# Mutating a minibinder against a Streptomyces TIGR00725 family protein

The target was a TIGR00725 family protein from Streptomyces.

Target sequence: MSHGTSSYSSPVPRRALYVAVVGPGAATPSENQTAQRLGRLLAQQHCIVICGGLGGVMEAVCRGAQSEGGITVGLLPGSSRATGNDFLSVALPTGLGELRNGLVVRSADAVIVVGGSWGTLSEMALAVRTGKPTIVISGWEVRVPGKSEHSELRLASSAEDAVGMMFSMVGPETATDDAV

Starting binder: SKPNERYITLYSPRRNKDGDDDDEYARELTIYIDDSDPDEKNFRAEPYLDEDITDEDDIEDFQEYVEEFYENADLVYDTVKTLLEAYEEEDNN

Predicted starting complex, target first:
Amino acid sequence: MSHGTSSYSSPVPRRALYVAVVGPGAATPSENQTAQRLGRLLAQQHCIVICGGLGGVMEAVCRGAQSEGGITVGLLPGSSRATGNDFLSVALPTGLGELRNGLVVRSADAVIVVGGSWGTLSEMALAVRTGKPTIVISGWEVRVPGKSEHSELRLASSAEDAVGMMFSMVGPETATDDAV
Amino acid sequence: SKPNERYITLYSPRRNKDGDDDDEYARELTIYIDDSDPDEKNFRAEPYLDEDITDEDDIEDFQEYVEEFYENADLVYDTVKTLLEAYEEEDNN
């Protein structure tokens, strides 16, 4: 429940981290539970959840975040807000279809992947390629011959583990960046 | 120049959707690409299912997983190329 006390005479607040959450549009029960817990944790840490705005993992993380009063933003593939899940604070139709996934990734300070669909693999690859800290829970594990794990890509065993890794990877300087 | 087949191995160790053990079995897929000819997207996949997996629902799930590969082949090629490039660029950085 909001306190109802707001003052906007104060200076610019500290920037919230934008955390993209990606995963299958049809979640398994385990993926659903993990995503919902992740959403709760992100909201408790005052992160903004950004996603593709549809069902499955996207819906579960938004539901978890909103249960803790968090802000959830959906970038929808079509032209209508009506296609968004019921737990979006902000629903933005883009008309870009799957291309809107690039906007989801680029808008984020970090990316957390839940589960392992082929579409989810593509979003993970984009996040790593664009230099975003990327954490995977219960999803694709990648091995490239002759290479160690990519420094921007980590595997987490739980939502709690993922959030801890995320804050370690983004570092204090990213969290305090001037929003202006 | 040699055949410049590069490859990546993808593991999906999370199968147990309803249980306590997220590592019930692994779905392994090795994807080979050859981008030496810019006009052709040459790739092949070698799926592997652990022979210890005998549950019919798990076998069916793996078969559906392989079928989805064929439905997503262009996406998979581009994704694998993106990942390989990210790893190579990190080493050159």

None of these binders was made or assayed, so all structures and binding effects are computed predictions.

## Isoleucine in place of Tyr87, aspartate in place of Glu90

On the binder's second helix, Tyr87 lay against target Val142, Val144, Lys147, Glu149 and His150, while Glu90 touched His150 and hydrogen-bonded to Ser151. Set against the starting baseline, this mutant was a weaker predicted binder. Ile87 missed Val142 and Glu149, Asp90 lost Ser151, and binder Glu85 lost its salt bridge to target Arg129. Shorter side chains may have loosened the helix's fit, though this pair alone could not assign blame.

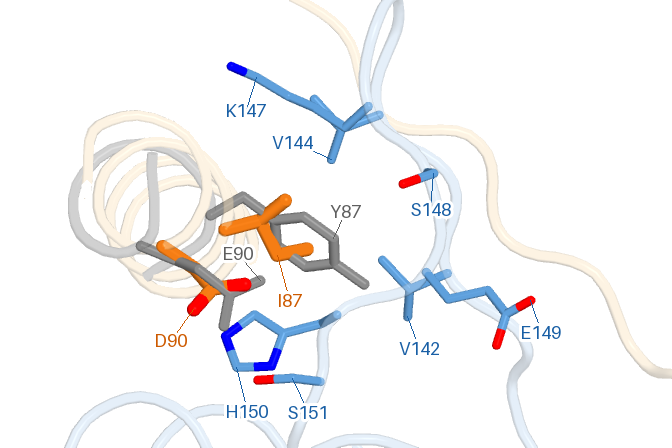
Isoleucine in place of Tyr87 and aspartate in place of Glu90 near target Val142, His150 and Ser151, with old side chains gray, new ones orange and target residues blue. Only one of the repeated predictions is pictured each time, with dashes for its possible hydrogen bonds; the description keeps to bonds found in a majority of the models.

## Phenylalanine in place of Tyr87, aspartate in place of Glu90

The same two binder residues, facing the target from Val142 to Ser151, changed again. The predicted binding call was essentially no change. Phe87 kept all of tyrosine's partners and added target Leu153, while Asp90 held the Ser151 hydrogen bonds. The ring at 87 apparently mattered more than its hydroxyl.

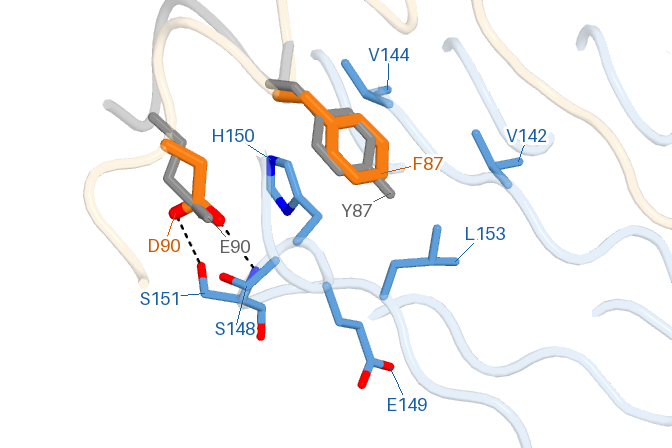
Phenylalanine in place of Tyr87 and aspartate in place of Glu90, near target Val142, Ser151 and Leu153.

## Aspartate in place of Glu90

Here only binder Glu90, the partner of target His150 and Ser151, was mutated. The model returned about the same binding as the baseline. Aspartate made the same contacts despite being one carbon shorter, which pointed to isoleucine as the likely problem in the first mutant.

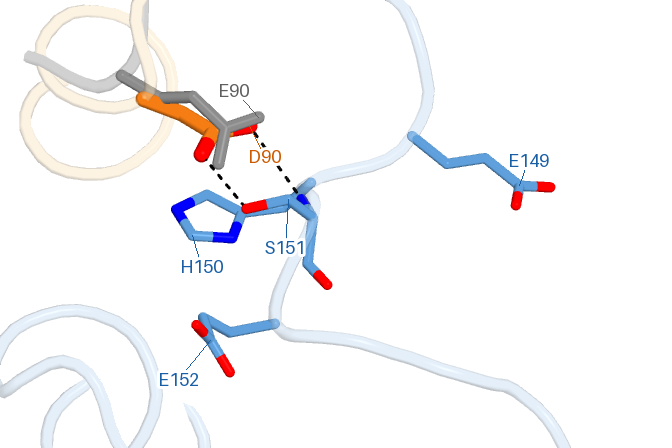
Aspartate in place of Glu90, beside target His150 and Ser151.

## Alanine in place of Tyr65

Tyr65, on the binder's first helix, rested against target Trp118 and Trp140. Incorporating alanine was predicted to leave affinity about the same. Ala65 made no lasting target contact, and binder Ile8 lost target Val142. Other binder residues, such as Leu10, may have covered the tryptophans well enough.

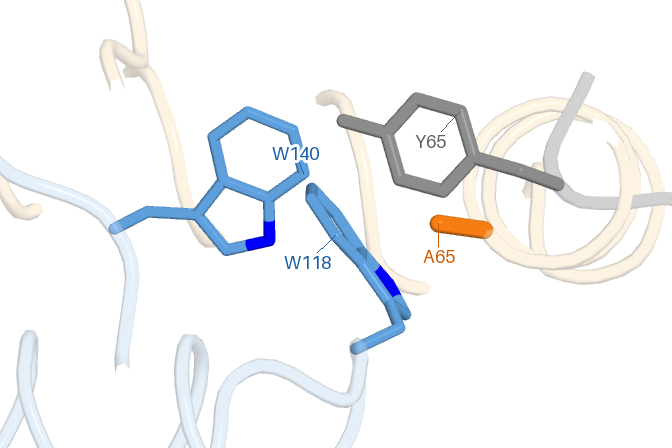
Alanine in place of Tyr65, with target Trp118 and Trp140.

## Glutamate in place of Tyr7

Tyr7, on the binder's first strand, touched target Pro145. For the glutamate mutant, predicted affinity rose, and it became the baseline. Glu7 still touched Pro145, while binder Tyr11, Pro13 and Arg15 gained packing against target Glu141, Gly139 and Pro24, respectively. The strand may have settled better along the target, though the local contact did not explain why.

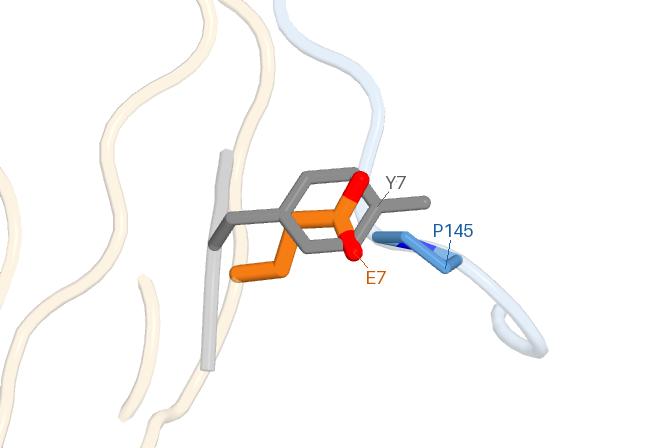
Glutamate in place of Tyr7, beside target Pro145.

## Aspartate in place of Ile8, glutamine in place of Asp91

Binder Ile8 sat against target Val142 and Val144, and Asp91 formed a salt bridge with target Lys147. Compared with the baseline, this mutant was a far weaker predicted binder. Asp8 left both valines and only grazed target Pro145, while binder Leu10 lost target Trp118 and Leu121. Gln91 traded the salt bridge for a hydrogen bond to target Ser148. A charge facing hydrophobic valines was the likelier cause, although neither mutation was isolated.

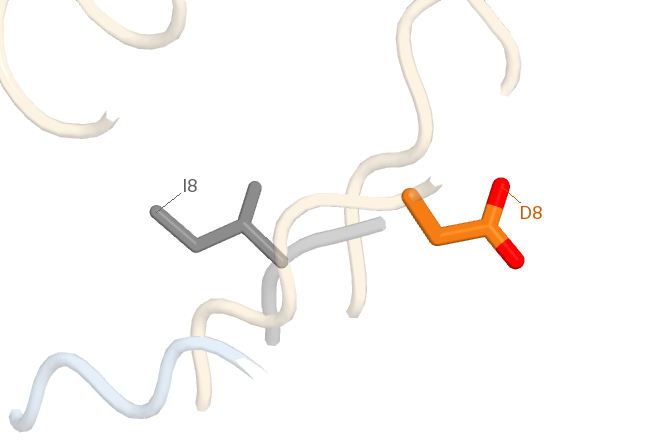
Aspartate in place of Ile8, with the old binder overlaid on the new pose and no target residue near enough to draw.

## Lysine in place of Tyr11, methionine in place of Asp91

Binder Tyr11 met target Glu141 through both backbone and ring, and hydrogen-bonded to Arg143; Asp91 paired with target Lys147. The computed binding call was no real change. Lys11 kept only the backbone hydrogen bond, and Met91 touched Lys147 without a salt bridge. Strand pairing at 11 seemed to count for more than either side chain.

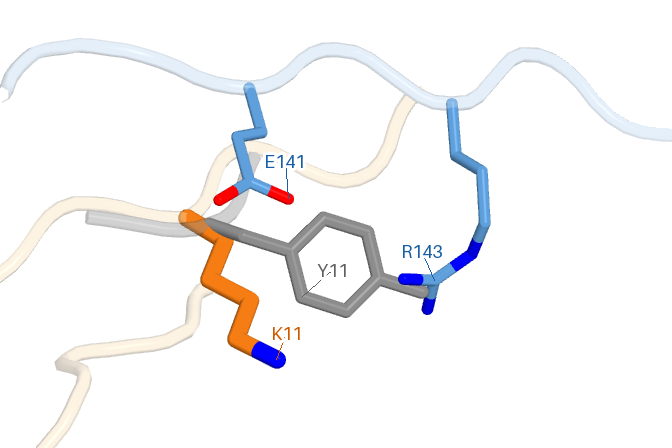
Lysine in place of Tyr11, with target Glu141 and Arg143.

## Tyrosine in place of Thr82, aspartate in place of Tyr87

Binder Thr82 touched Ala125 and Arg129 on a target helix, while Tyr87 covered target Val142, Val144, Lys147 and His150. The model reported severely impaired binding. Tyr82 added target Leu126, but Asp87 lost both valines, and binder Tyr11 lost its hydrogen bond to target Arg143. Swapping a ring for a carboxylate beside the valines probably did the damage, though Tyr82 could have contributed.

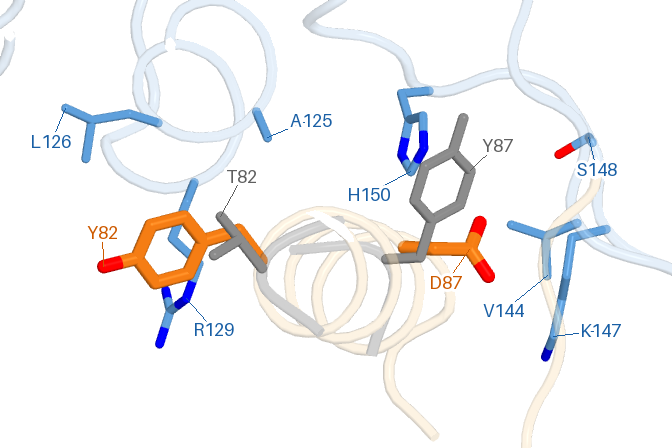
Tyrosine in place of Thr82 and aspartate in place of Tyr87, near target Leu126, Arg129, Val144 and His150.

## Aspartate in place of Thr82

This time binder Thr82, next to target Ala125 and Arg129, changed alone. Introducing aspartate was not expected to alter affinity appreciably. Asp82 gave up Ala125 and formed a salt bridge with Arg129. The new charge pair may have offset the lost packing.

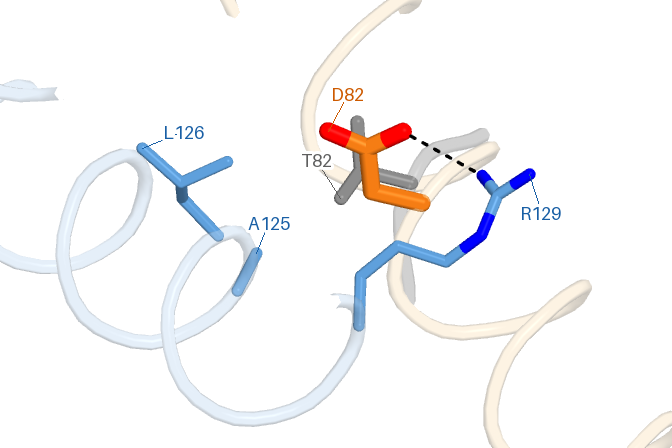
Aspartate in place of Thr82, with target Ala125, Leu126 and Arg129.

## Proline in place of Ser12

Ser12, in the loop after the binder's first strand, leaned on target Trp140. With proline, predicted affinity climbed, and the mutation joined Glu7 in the baseline. Pro12 kept Trp140, binder Pro13 gained target Gly116 and Trp140, and binder Leu10 picked up target Val142. Proline restricts the backbone, so it plausibly held the loop in a shape that suited this surface.

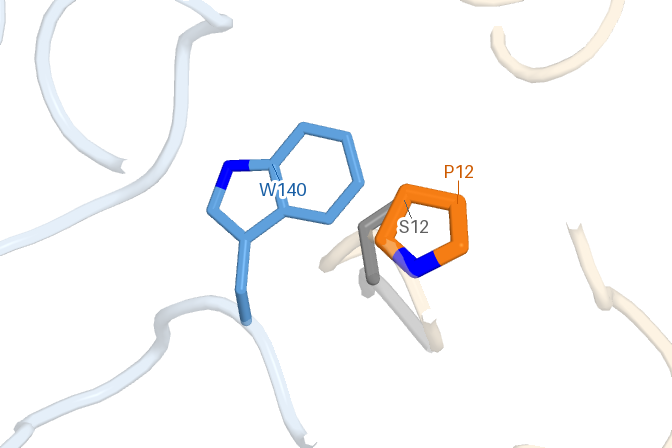
Proline in place of Ser12, beside target Trp140.

## Asparagine in place of Leu75, phenylalanine in place of Tyr87

On the binder's second helix, Leu75 touched target Trp118, and Tyr87 spanned target Val142, Val144, Lys147, Glu149 and His150. This mutant was modelled as roughly equivalent to the baseline in binding. Asn75 had no persistent contact, while Phe87 kept everything except Lys147. Binder Tyr65 and Glu68 gained packing against Trp118, perhaps compensating for the missing leucine.

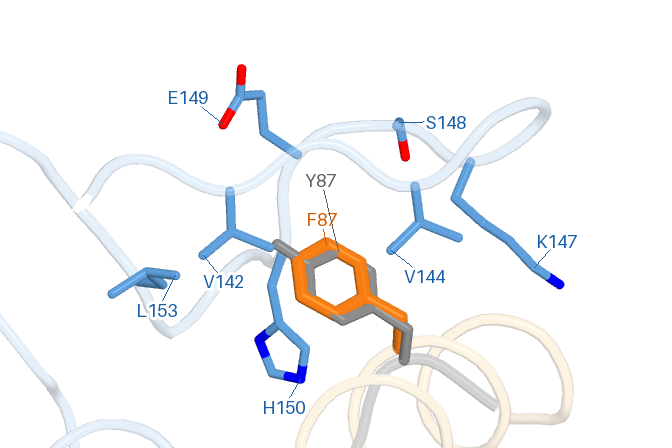
Phenylalanine in place of Tyr87, near target Val142, Val144 and His150.

## Leucine in place of Thr79

Binder Thr79 faced Leu121 and Ser122 on the target helix. The predicted binding call for leucine was no meaningful change. Leu79 met the same two residues, suggesting that the site had room for a larger hydrophobic group but little extra to offer it.

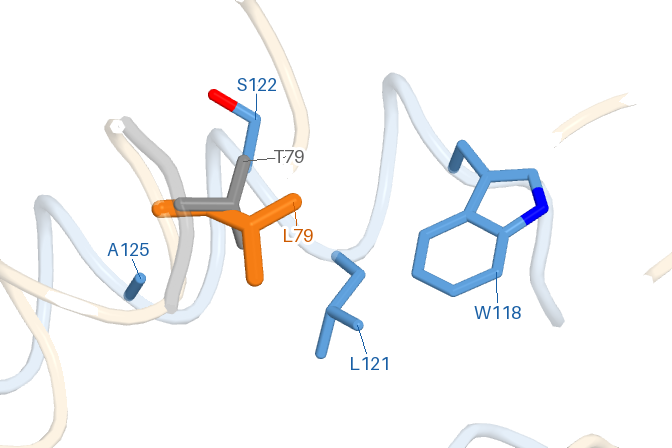
Leucine in place of Thr79, near target Leu121 and Ser122.

## Tyrosine in place of Ile8

Binder Ile8 bridged target Val142 and Val144. Model output for tyrosine showed impaired binding. Tyr8 touched only Val144, and binder Tyr87 also lost Val142. Because positions 8 and 87 shared this patch, a bulky ring at 8 may have disturbed the fit of both.

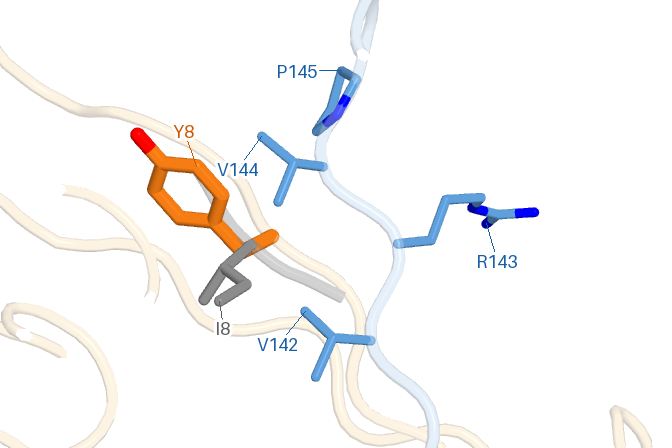
Tyrosine in place of Ile8, along target Val142 to Pro145.

## Valine in place of Ile8, tryptophan in place of Phe69

Binder Ile8 covered the two target valines, and Phe69, on the first helix, touched target Trp118. Incorporating both mutations was predicted to make little difference to affinity. Val8 kept only Val144, and Trp69 found no stable contact. Binder Leu83 reached target Val142 and binder Glu68 reached Trp118, possibly filling the gaps. A small branched side chain seemed acceptable at 8.

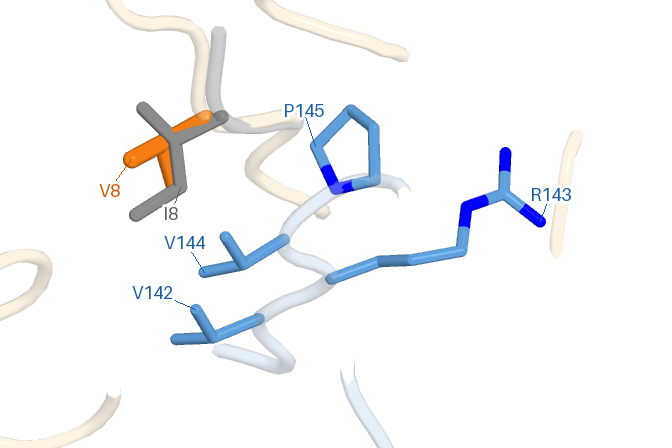
Valine in place of Ile8, along target Val142 to Pro145.

## Valine in place of Pro12, tyrosine in place of Glu90

Binder Pro12 rested on target Trp140, while Glu90 touched target His150 and hydrogen-bonded to Ser151. For this mutant, predicted affinity fell sharply. Val12 kept Trp140, but binder Pro13 lost target Gly116 and Gly139. Tyr90 stayed against His150 and Ser151 without the hydrogen bonds. A looser loop and a lost polar anchor could both have contributed.

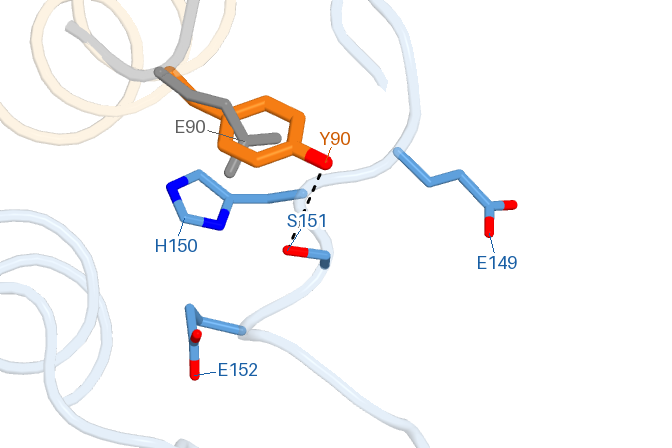
Tyrosine in place of Glu90, beside target His150 and Ser151.

## Proline in place of Glu24, methionine in place of Phe69

Glu24, in a binder loop, only brushed target Glu141, and Phe69 lay against target Trp118. Set against the baseline, this mutant was a stronger predicted binder, and both mutations were carried forward. Pro24 and Met69 made the same contacts as their predecessors, leaving the gain unexplained. A stiffer loop or a more adaptable fit against Trp118 was possible, but neither mutation was tried alone.

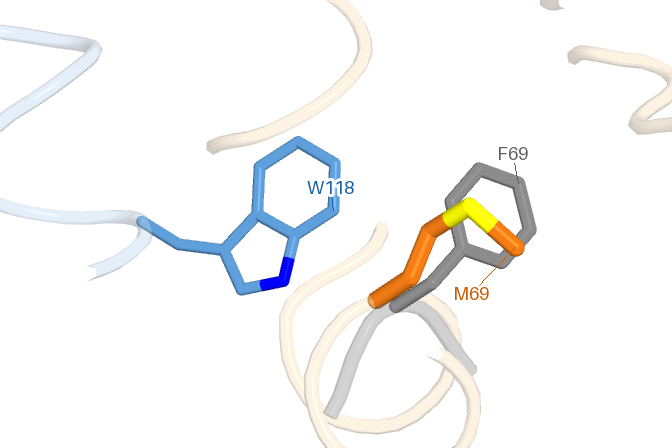
Methionine in place of Phe69, beside target Trp118.

## Tryptophan in place of Glu68

Glu68, on the binder's first helix, hardly reached target Trp118. The modelled binding call for tryptophan was no clear change. Trp68 settled against Trp118, and binder Arg15 gained contacts with target Pro24, Ala26 and Thr28. Trp118 may already have been covered well enough that another ring added little.

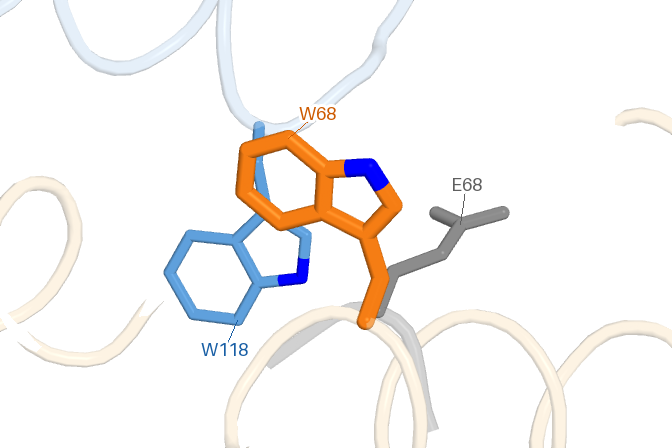
Tryptophan in place of Glu68, beside target Trp118.

## Threonine in place of Tyr11

Binder Tyr11 lay against target Glu141, paired with its backbone and hydrogen-bonded to Arg143. The model gave essentially unaltered binding for threonine. Thr11 kept both hydrogen bonds without the packing, binder Tyr25 shifted from Glu141 to Arg143, and binder Glu28 formed a salt bridge with Arg143. As with lysine, preserved strand pairing probably made the ring dispensable.

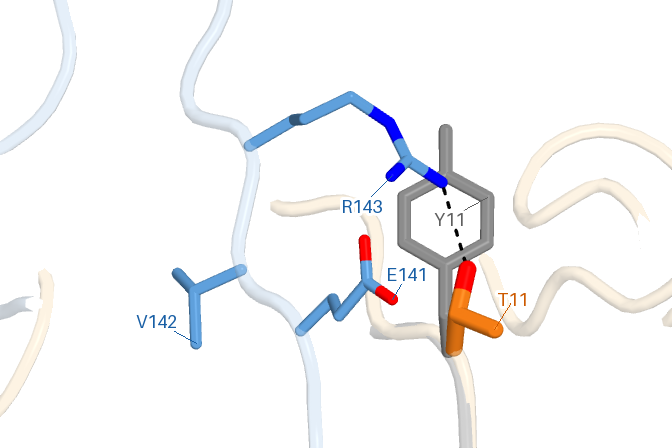
Threonine in place of Tyr11, along target Glu141 to Arg143.

## The best design and what the predictions favored

The best design carried glutamate in place of Tyr7, proline in place of Ser12, proline in place of Glu24 and methionine in place of Phe69. Its predicted binding was far better than the starting binder's, and its interface was modelled with confidence.

Final binder: SKPNEREITLYPPRRNKDGDDDDPYARELTIYIDDSDPDEKNFRAEPYLDEDITDEDDIEDFQEYVEEMYENADLVYDTVKTLLEAYEEEDNN

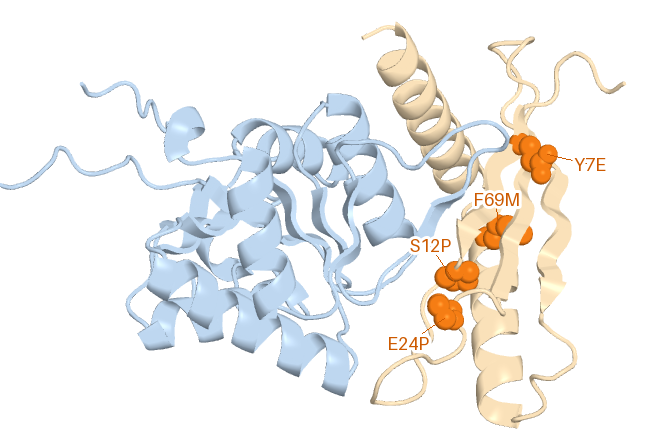
The final complex, with the target pale blue, the binder pale orange and side chains that differ from the start as orange spheres.

The predictions favored hydrophobic cover for target Val142 and Val144: a branched aliphatic residue at binder position 8, and tyrosine or phenylalanine at 87. They also favored an acidic residue at 90 to hydrogen-bond with target Ser151, glutamate at 7, proline at 12 beside target Trp140, and Pro24 together with Met69.

Binder Thr9 and Tyr11 paired with the target strand through their backbones. Binder Leu10, Leu29, Ile31 and Val76 surrounded target Trp118, while Glu85 and Glu89 formed salt bridges with target Arg129, though none of these six was varied. The mutations tried at binder positions 11, 65, 68, 75 and 79 were tolerated without a predicted gain.

The choices to avoid were tyrosine at 8 and, probably, isoleucine at 87. The largest predicted losses came from double mutants that either put aspartate at 8 or 87, facing the target's valines, or removed Pro12 together with the acid at 90.